Engineer: The target is a KilA-N domain-containing protein from Enterobacterales: MSNVANKSLPVIAGVLISTDDEGRFNLNALHKASGLGANKAPAQWLRTNAAQELVQEVTDMQICTSPIHSIKGGPNQGTFAHELLAVEYAGWISPAFRLKFEAHSGGLLCYSLGINVYFWTS

The starting minibinder is: ETRAERIIRRVPGVRMRLKALLYSMIRRAKAAGDDRRARHLARGLVRALRKLGGEFAEAADLVEEEVR

Analyst: All structures and binding effects here are predicted, not measured, and may be mistaken.

Engineer: How does the first step, Glu5Phe, fare against the starting template?

Analyst: About equally, by prediction. Glu5, in the binder's first helix, hydrogen-bonds to the target's Tyr111. Phenylalanine finds no lasting partner and the pose shifts, so that bond seems to matter little. The template stays.

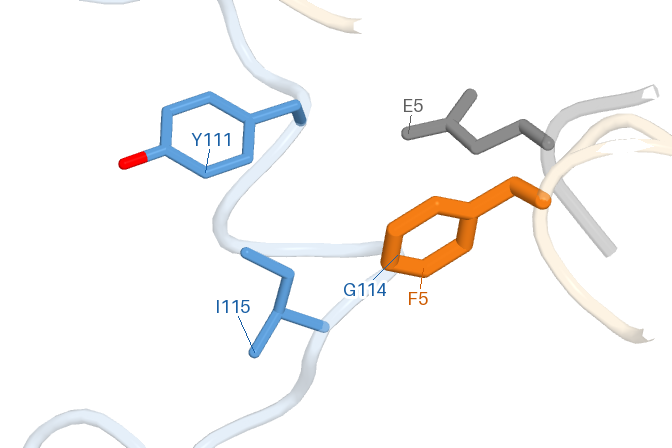
Glu5Phe, with the old side chain in gray, the new one in orange and target residues Tyr111, Gly114 and Ile115 in blue. These views use one predicted model apiece and draw its polar contacts as dashes; the discussion ignores those that don't recur across predictions.

Engineer: Is binding increased, decreased or unchanged by Asp34Thr?

Analyst: Predicted binding is greatly decreased. Asp34 sits in a binder loop with no stable target contact, and the variant cannot be placed reliably, so contacts don't explain the loss. Aspartate may help shape the loop.

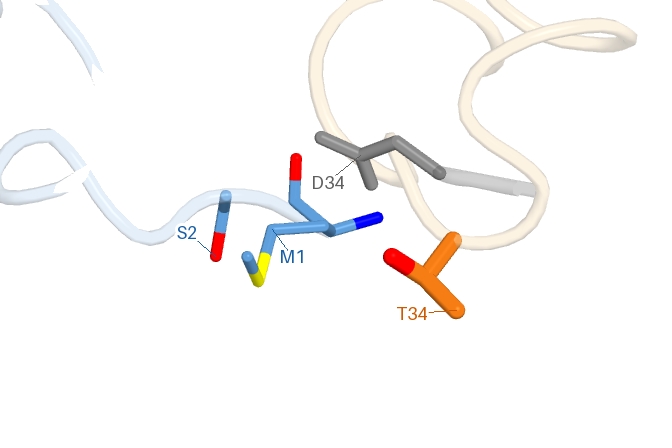
Asp34Thr overlaid on the template's pose, with target residues Met1 and Ser2.

Engineer: What verdict would you give Arg28Phe?

Analyst: Favourable; predicted binding goes up. Arg28, in the binder's second helix, hydrogen-bonds to the target backbone at Ser105 and Gly106. Phenylalanine instead rests against the target's Gly107 and Tyr111, and in the shifted pose binder Met25 reaches target Leu108. Nonpolar packing may more than repay the lost bonds. This becomes the template.

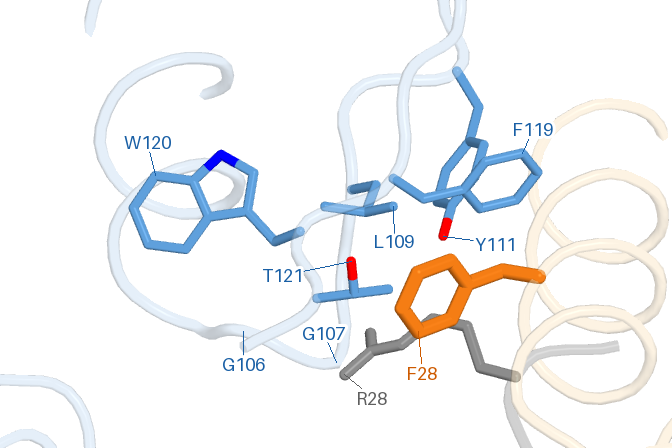
Arg28Phe, with target residues including Gly106, Gly107 and Tyr111.

Engineer: Would you expect Ser24Phe with Ala31Val to loosen the binder's hold?

Analyst: Yes, the modelled hold loosens. Both sit in the second helix. Ser24 only grazes the target's Tyr111, whereas phenylalanine packs against it, and position 31 has no settled contact either way. The added packing doesn't explain the loss, and neither substitution can be blamed alone.

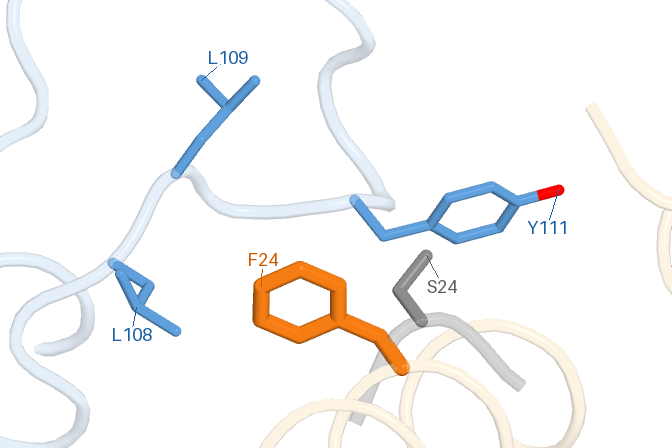
Ser24Phe, with target residues Leu108, Leu109 and Tyr111.

Engineer: Is the Leu18Tyr variant worse at binding than the template?

Analyst: Yes, it is predicted to be far worse. Leu18, in the second helix, nestles against the target's Leu54, Glu57 and Leu84. Tyrosine yields no trustworthy pose. Its larger ring and polar hydroxyl probably fit poorly in a space that suits leucine.

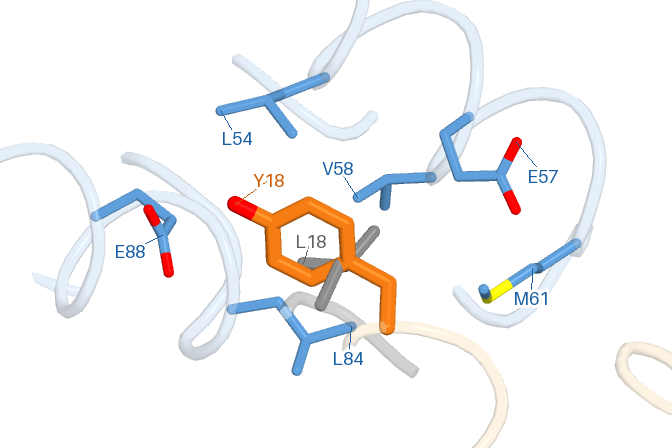
Leu18Tyr, with target residues including Leu54, Glu57 and Leu84.

Engineer: How does Met16Ile fare?

Analyst: Worse, by prediction. Met16, in the second helix, lies against the target's Leu113. Isoleucine loses that contact and the pose moves, perhaps because a shorter, branched side chain lacks methionine's flexible reach.

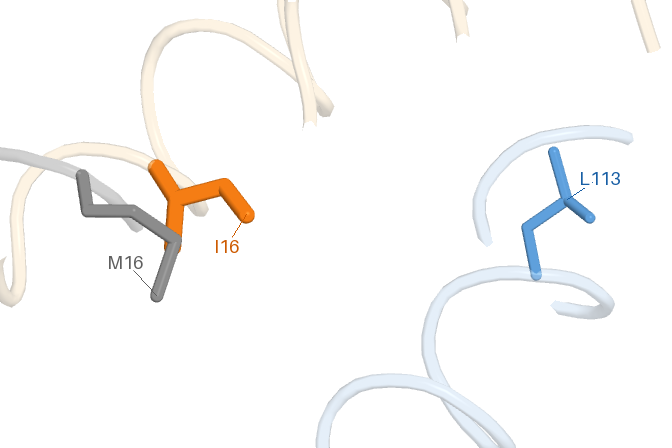
Met16Ile, with target residue Leu113.

Engineer: How would you classify the combined effect of Phe28Tyr, Arg37Tyr and Gly44Gln?

Analyst: Computed binding is sharply decreased. In the template, Phe28 packs against the target's Gly107 and Tyr111. On the binder's third helix, Arg37 forms a salt bridge with target Glu83, and Gly44 brushes target Met61 and Ile63. The variant has no dependable pose, so its contacts are unknown. Losing the charge pair or crowding the interface could each hurt, but the effects can't be separated.

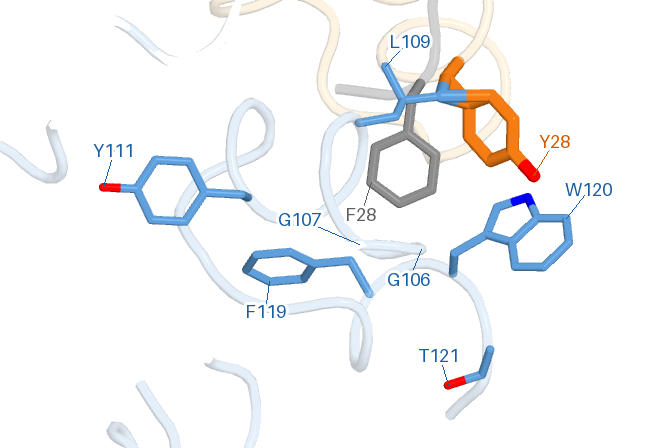
Phe28Tyr, with target residues including Gly107, Leu109 and Tyr111.

Engineer: What is your verdict on Arg15Ser with Phe28Arg?

Analyst: Favourable; expected binding rises. Arg15, in the second helix, forms salt bridges with the target's Glu53 and Glu57, while serine simply hydrogen-bonds to Glu57. The restored Arg28 lies against target Leu109 and Cys110, in place of Gly107 and Tyr111. As the pose shifts, binder Leu18 leaves target Glu57, and binder Met25 leaves target Leu108.

This becomes the template. It differs from the start only by Arg15Ser, which points to serine as the useful change, although the contacts don't show why giving up salt bridges helps.

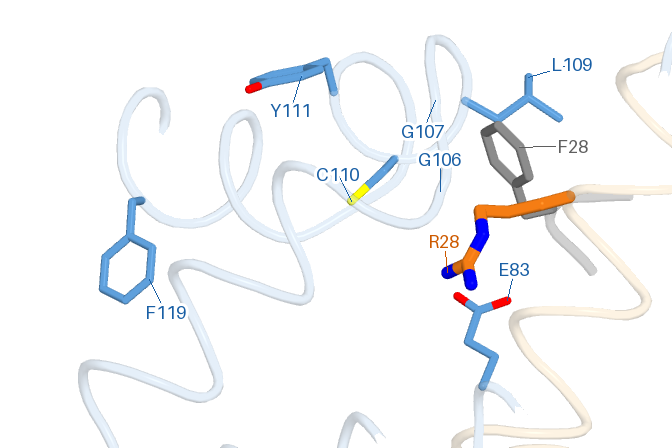
Phe28Arg, with target residues including Gly107, Leu109, Cys110 and Tyr111.

Engineer: Would Ala20Leu, His40Arg and Gly44Ala together loosen the hold?

Analyst: Yes, the predicted hold loosens greatly. Position 20, in the second helix, has no regular partner before or after. His40, in the third, packs against the target's Ile63 and hydrogen-bonds to its backbone, and arginine does neither. Ala44 presses on target Met61, which glycine only skims.

The pose shifts, with binder Leu18 gaining target Glu57, Val58 and Met61, while binder Leu22, Met25 and Arg47 lose contacts with target Leu84, Glu83 and Gln62, respectively. Either losing histidine or adding bulk at 44 might unseat the helix.

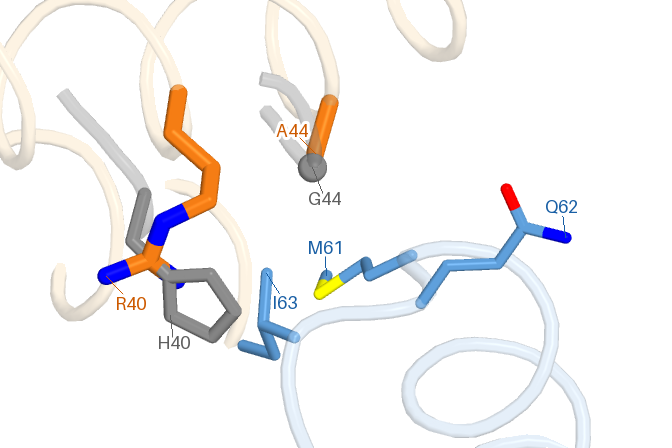
Gly44Ala and His40Arg, with target residues Met61, Gln62 and Ile63.

Engineer: Does Leu18Ser bind worse than the template?

Analyst: Yes, far worse in the prediction. Leucine packs against the target's Leu54 and Leu84, which serine scarcely reaches. The pose moves, and binder Val14 also loses target Leu54. Taken with the tyrosine result, this suggests that the position needs a nonpolar side chain of about leucine's size.

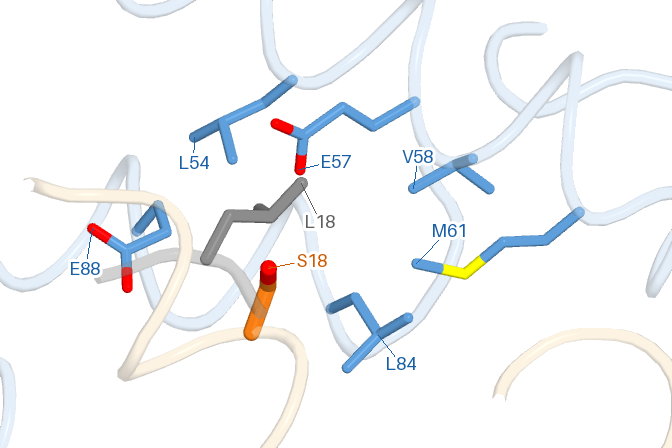
Leu18Ser, with target residues including Leu54, Glu57, Leu84 and Glu88.

Engineer: How does a variant with Leu22Val, Gly44Asn and Arg47Gln compare?

Analyst: It is predicted to fare worse, and it adopts a different pose. At position 22 in the second helix, the shorter valine keeps the target's Met61 but loses Leu84. Arg47, in the third helix, packs against target Met61 and Gln62, hydrogen-bonding to Gln62 and to the Met61 backbone, and glutamine keeps none of this. Asn44 now packs against that methionine and bonds to its backbone, apparently without making up the difference.

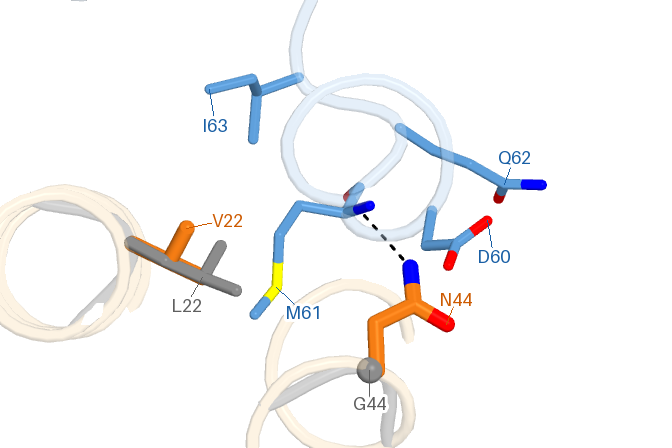
Leu22Val and Gly44Asn, with the old binder overlaid on the new pose beside target residues Asp60, Met61, Gln62 and Ile63.

Engineer: Do Ala32Leu and Arg47Ser increase binding, decrease it or leave it unchanged?

Analyst: They decrease computed binding. Ala32, in the second helix, lightly touches the target's Leu109, while leucine finds no lasting contact. Serine drops Arg47's links to target Met61 and Gln62, and binder Lys51 loses its salt bridge to target Asp60. Binder Leu18 and Arg28 gain target Val58 and Tyr111, respectively. Losing Arg47 is a plausible cause, though it isn't isolated.

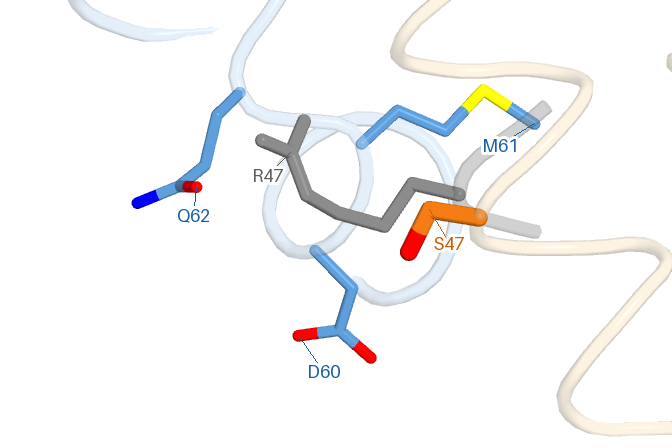
Arg47Ser, with target residues Asp60, Met61 and Gln62.

Engineer: What verdict does Gly44Ala with Lys51Arg get?

Analyst: Strongly unfavourable; predicted binding falls steeply. Ala44 again presses on the target's Met61, and Arg51, in the third helix, fails to keep lysine's salt bridge with target Asp60. Binder Leu18 and Leu41 gain packing, but binder Arg37 and Arg47 lose target Glu83 and Gln62, respectively. Even a methyl group at 44 may disturb the surrounding polar contacts, though Lys51Arg could share the blame.

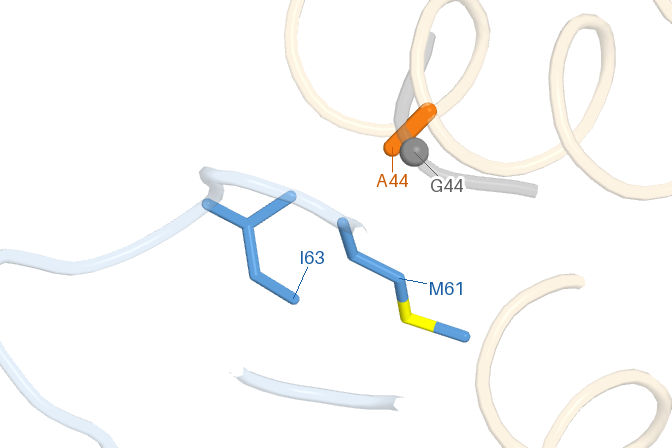
Gly44Ala, with target residues Met61 and Ile63.

Engineer: Would you expect Arg17Met with His40Tyr to weaken the grip?

Analyst: Yes, the expected grip is much weaker. Arg17, in the second helix, forms a salt bridge with the target's Glu88 and lies against its Arg98 despite their like charges. Binder His40 holds target Ile63. The variant's placement is too uncertain to read contacts from. Methionine would remove the repulsion but also the salt bridge, and tyrosine may not fit where histidine does.

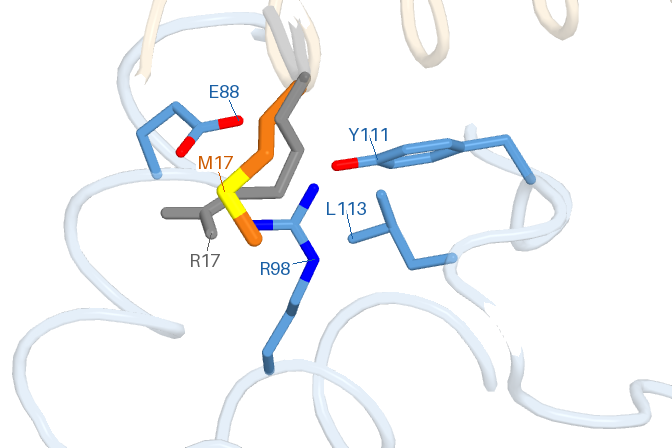
Arg17Met, with target residues including Glu88 and Arg98.

Engineer: Is Ala31Tyr with Gly44Val worse than the template?

Analyst: Yes, modelled binding is far worse. Tyr31 reaches the target's Tyr111, where alanine has no partner, and Val44 packs against target Met61 and Ile63, which glycine only grazes. The pose shifts and binder Leu18 gains packing, but binder Leu22 loses target Leu84, and binder Met25 and Arg37 lose target Glu83. This fits the idea that a side chain at 44 acts as a wedge, without proving it.

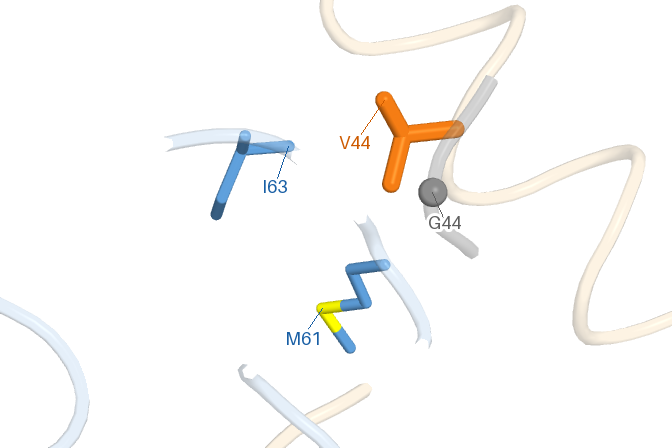
Gly44Val, with target residues Met61 and Ile63.

Engineer: How does the combination of Glu1Met, Met25Arg and Arg28Phe fare?

Analyst: Better, by prediction. Position 1, at the binder's tip, has no stable contact either way. Met25, in the second helix, packs against the target's Glu83 and Leu84. Arginine there forms a salt bridge with target Glu83, hydrogen-bonds to Ser105 and the Glu102 backbone, and rests on Gly106. Phe28 keeps target Leu109 and exchanges Cys110 for Trp120. In the shifted pose, binder Leu18 gains target Glu57 and Val58, and binder Leu21 gains target Glu102.

Arginine seems well matched to this acidic, polar patch, and phenylalanine to the nonpolar one beside it, but no substitution earns the credit alone. All three enter the template.

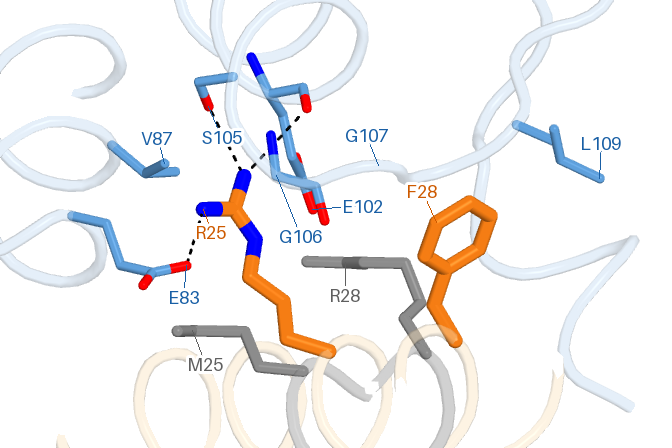
Met25Arg and Arg28Phe, with target residues including Glu83, Glu102, Ser105, Gly106 and Leu109.

Engineer: Which design ranks best overall?

Analyst: That one, which is predicted to bind far better than the start and has a confidently modelled interface. It carries Glu1Met, Arg15Ser, Met25Arg and Arg28Phe: MTRAERIIRRVPGVSMRLKALLYSRIRFAKAAGDDRRARHLARGLVRALRKLGGEFAEAADLVEEEVR

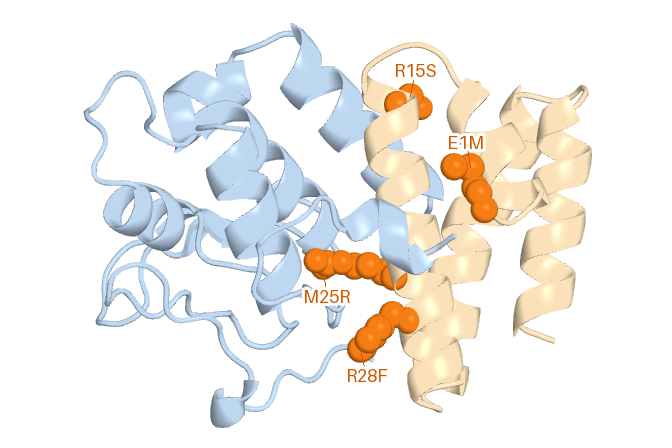
The whole final complex, with the target in pale blue, the binder in pale orange and side chains that differ from the start as orange spheres.

Engineer: What does this target want from a binder?

Analyst: The predictions favour a nonpolar stripe on the second helix, with Val14, Leu18, Leu21 and Leu22 covering the target's Leu54, Val58, Met61, Leu84 and Val87. Around it, they favour polar partners for the target's acids: binder Ser15 and Lys19 for Glu57, Arg17 for Glu88, Arg25 and Arg37 for Glu83, and Lys51 for Asp60. Binder Phe28 adds aromatic packing against target Leu109 and Trp120, while binder His40 and Arg47 hydrogen-bond along the target's stretch from Met61 to Ile63.

They argue against a small polar or large aromatic residue at binder position 18, isoleucine at 16 and threonine at 34. They also favour keeping Gly44, since every variant that replaces it ranks lower, although always alongside other substitutions. Above all, avoid extra bulk that gains local packing at the cost of the surrounding contacts.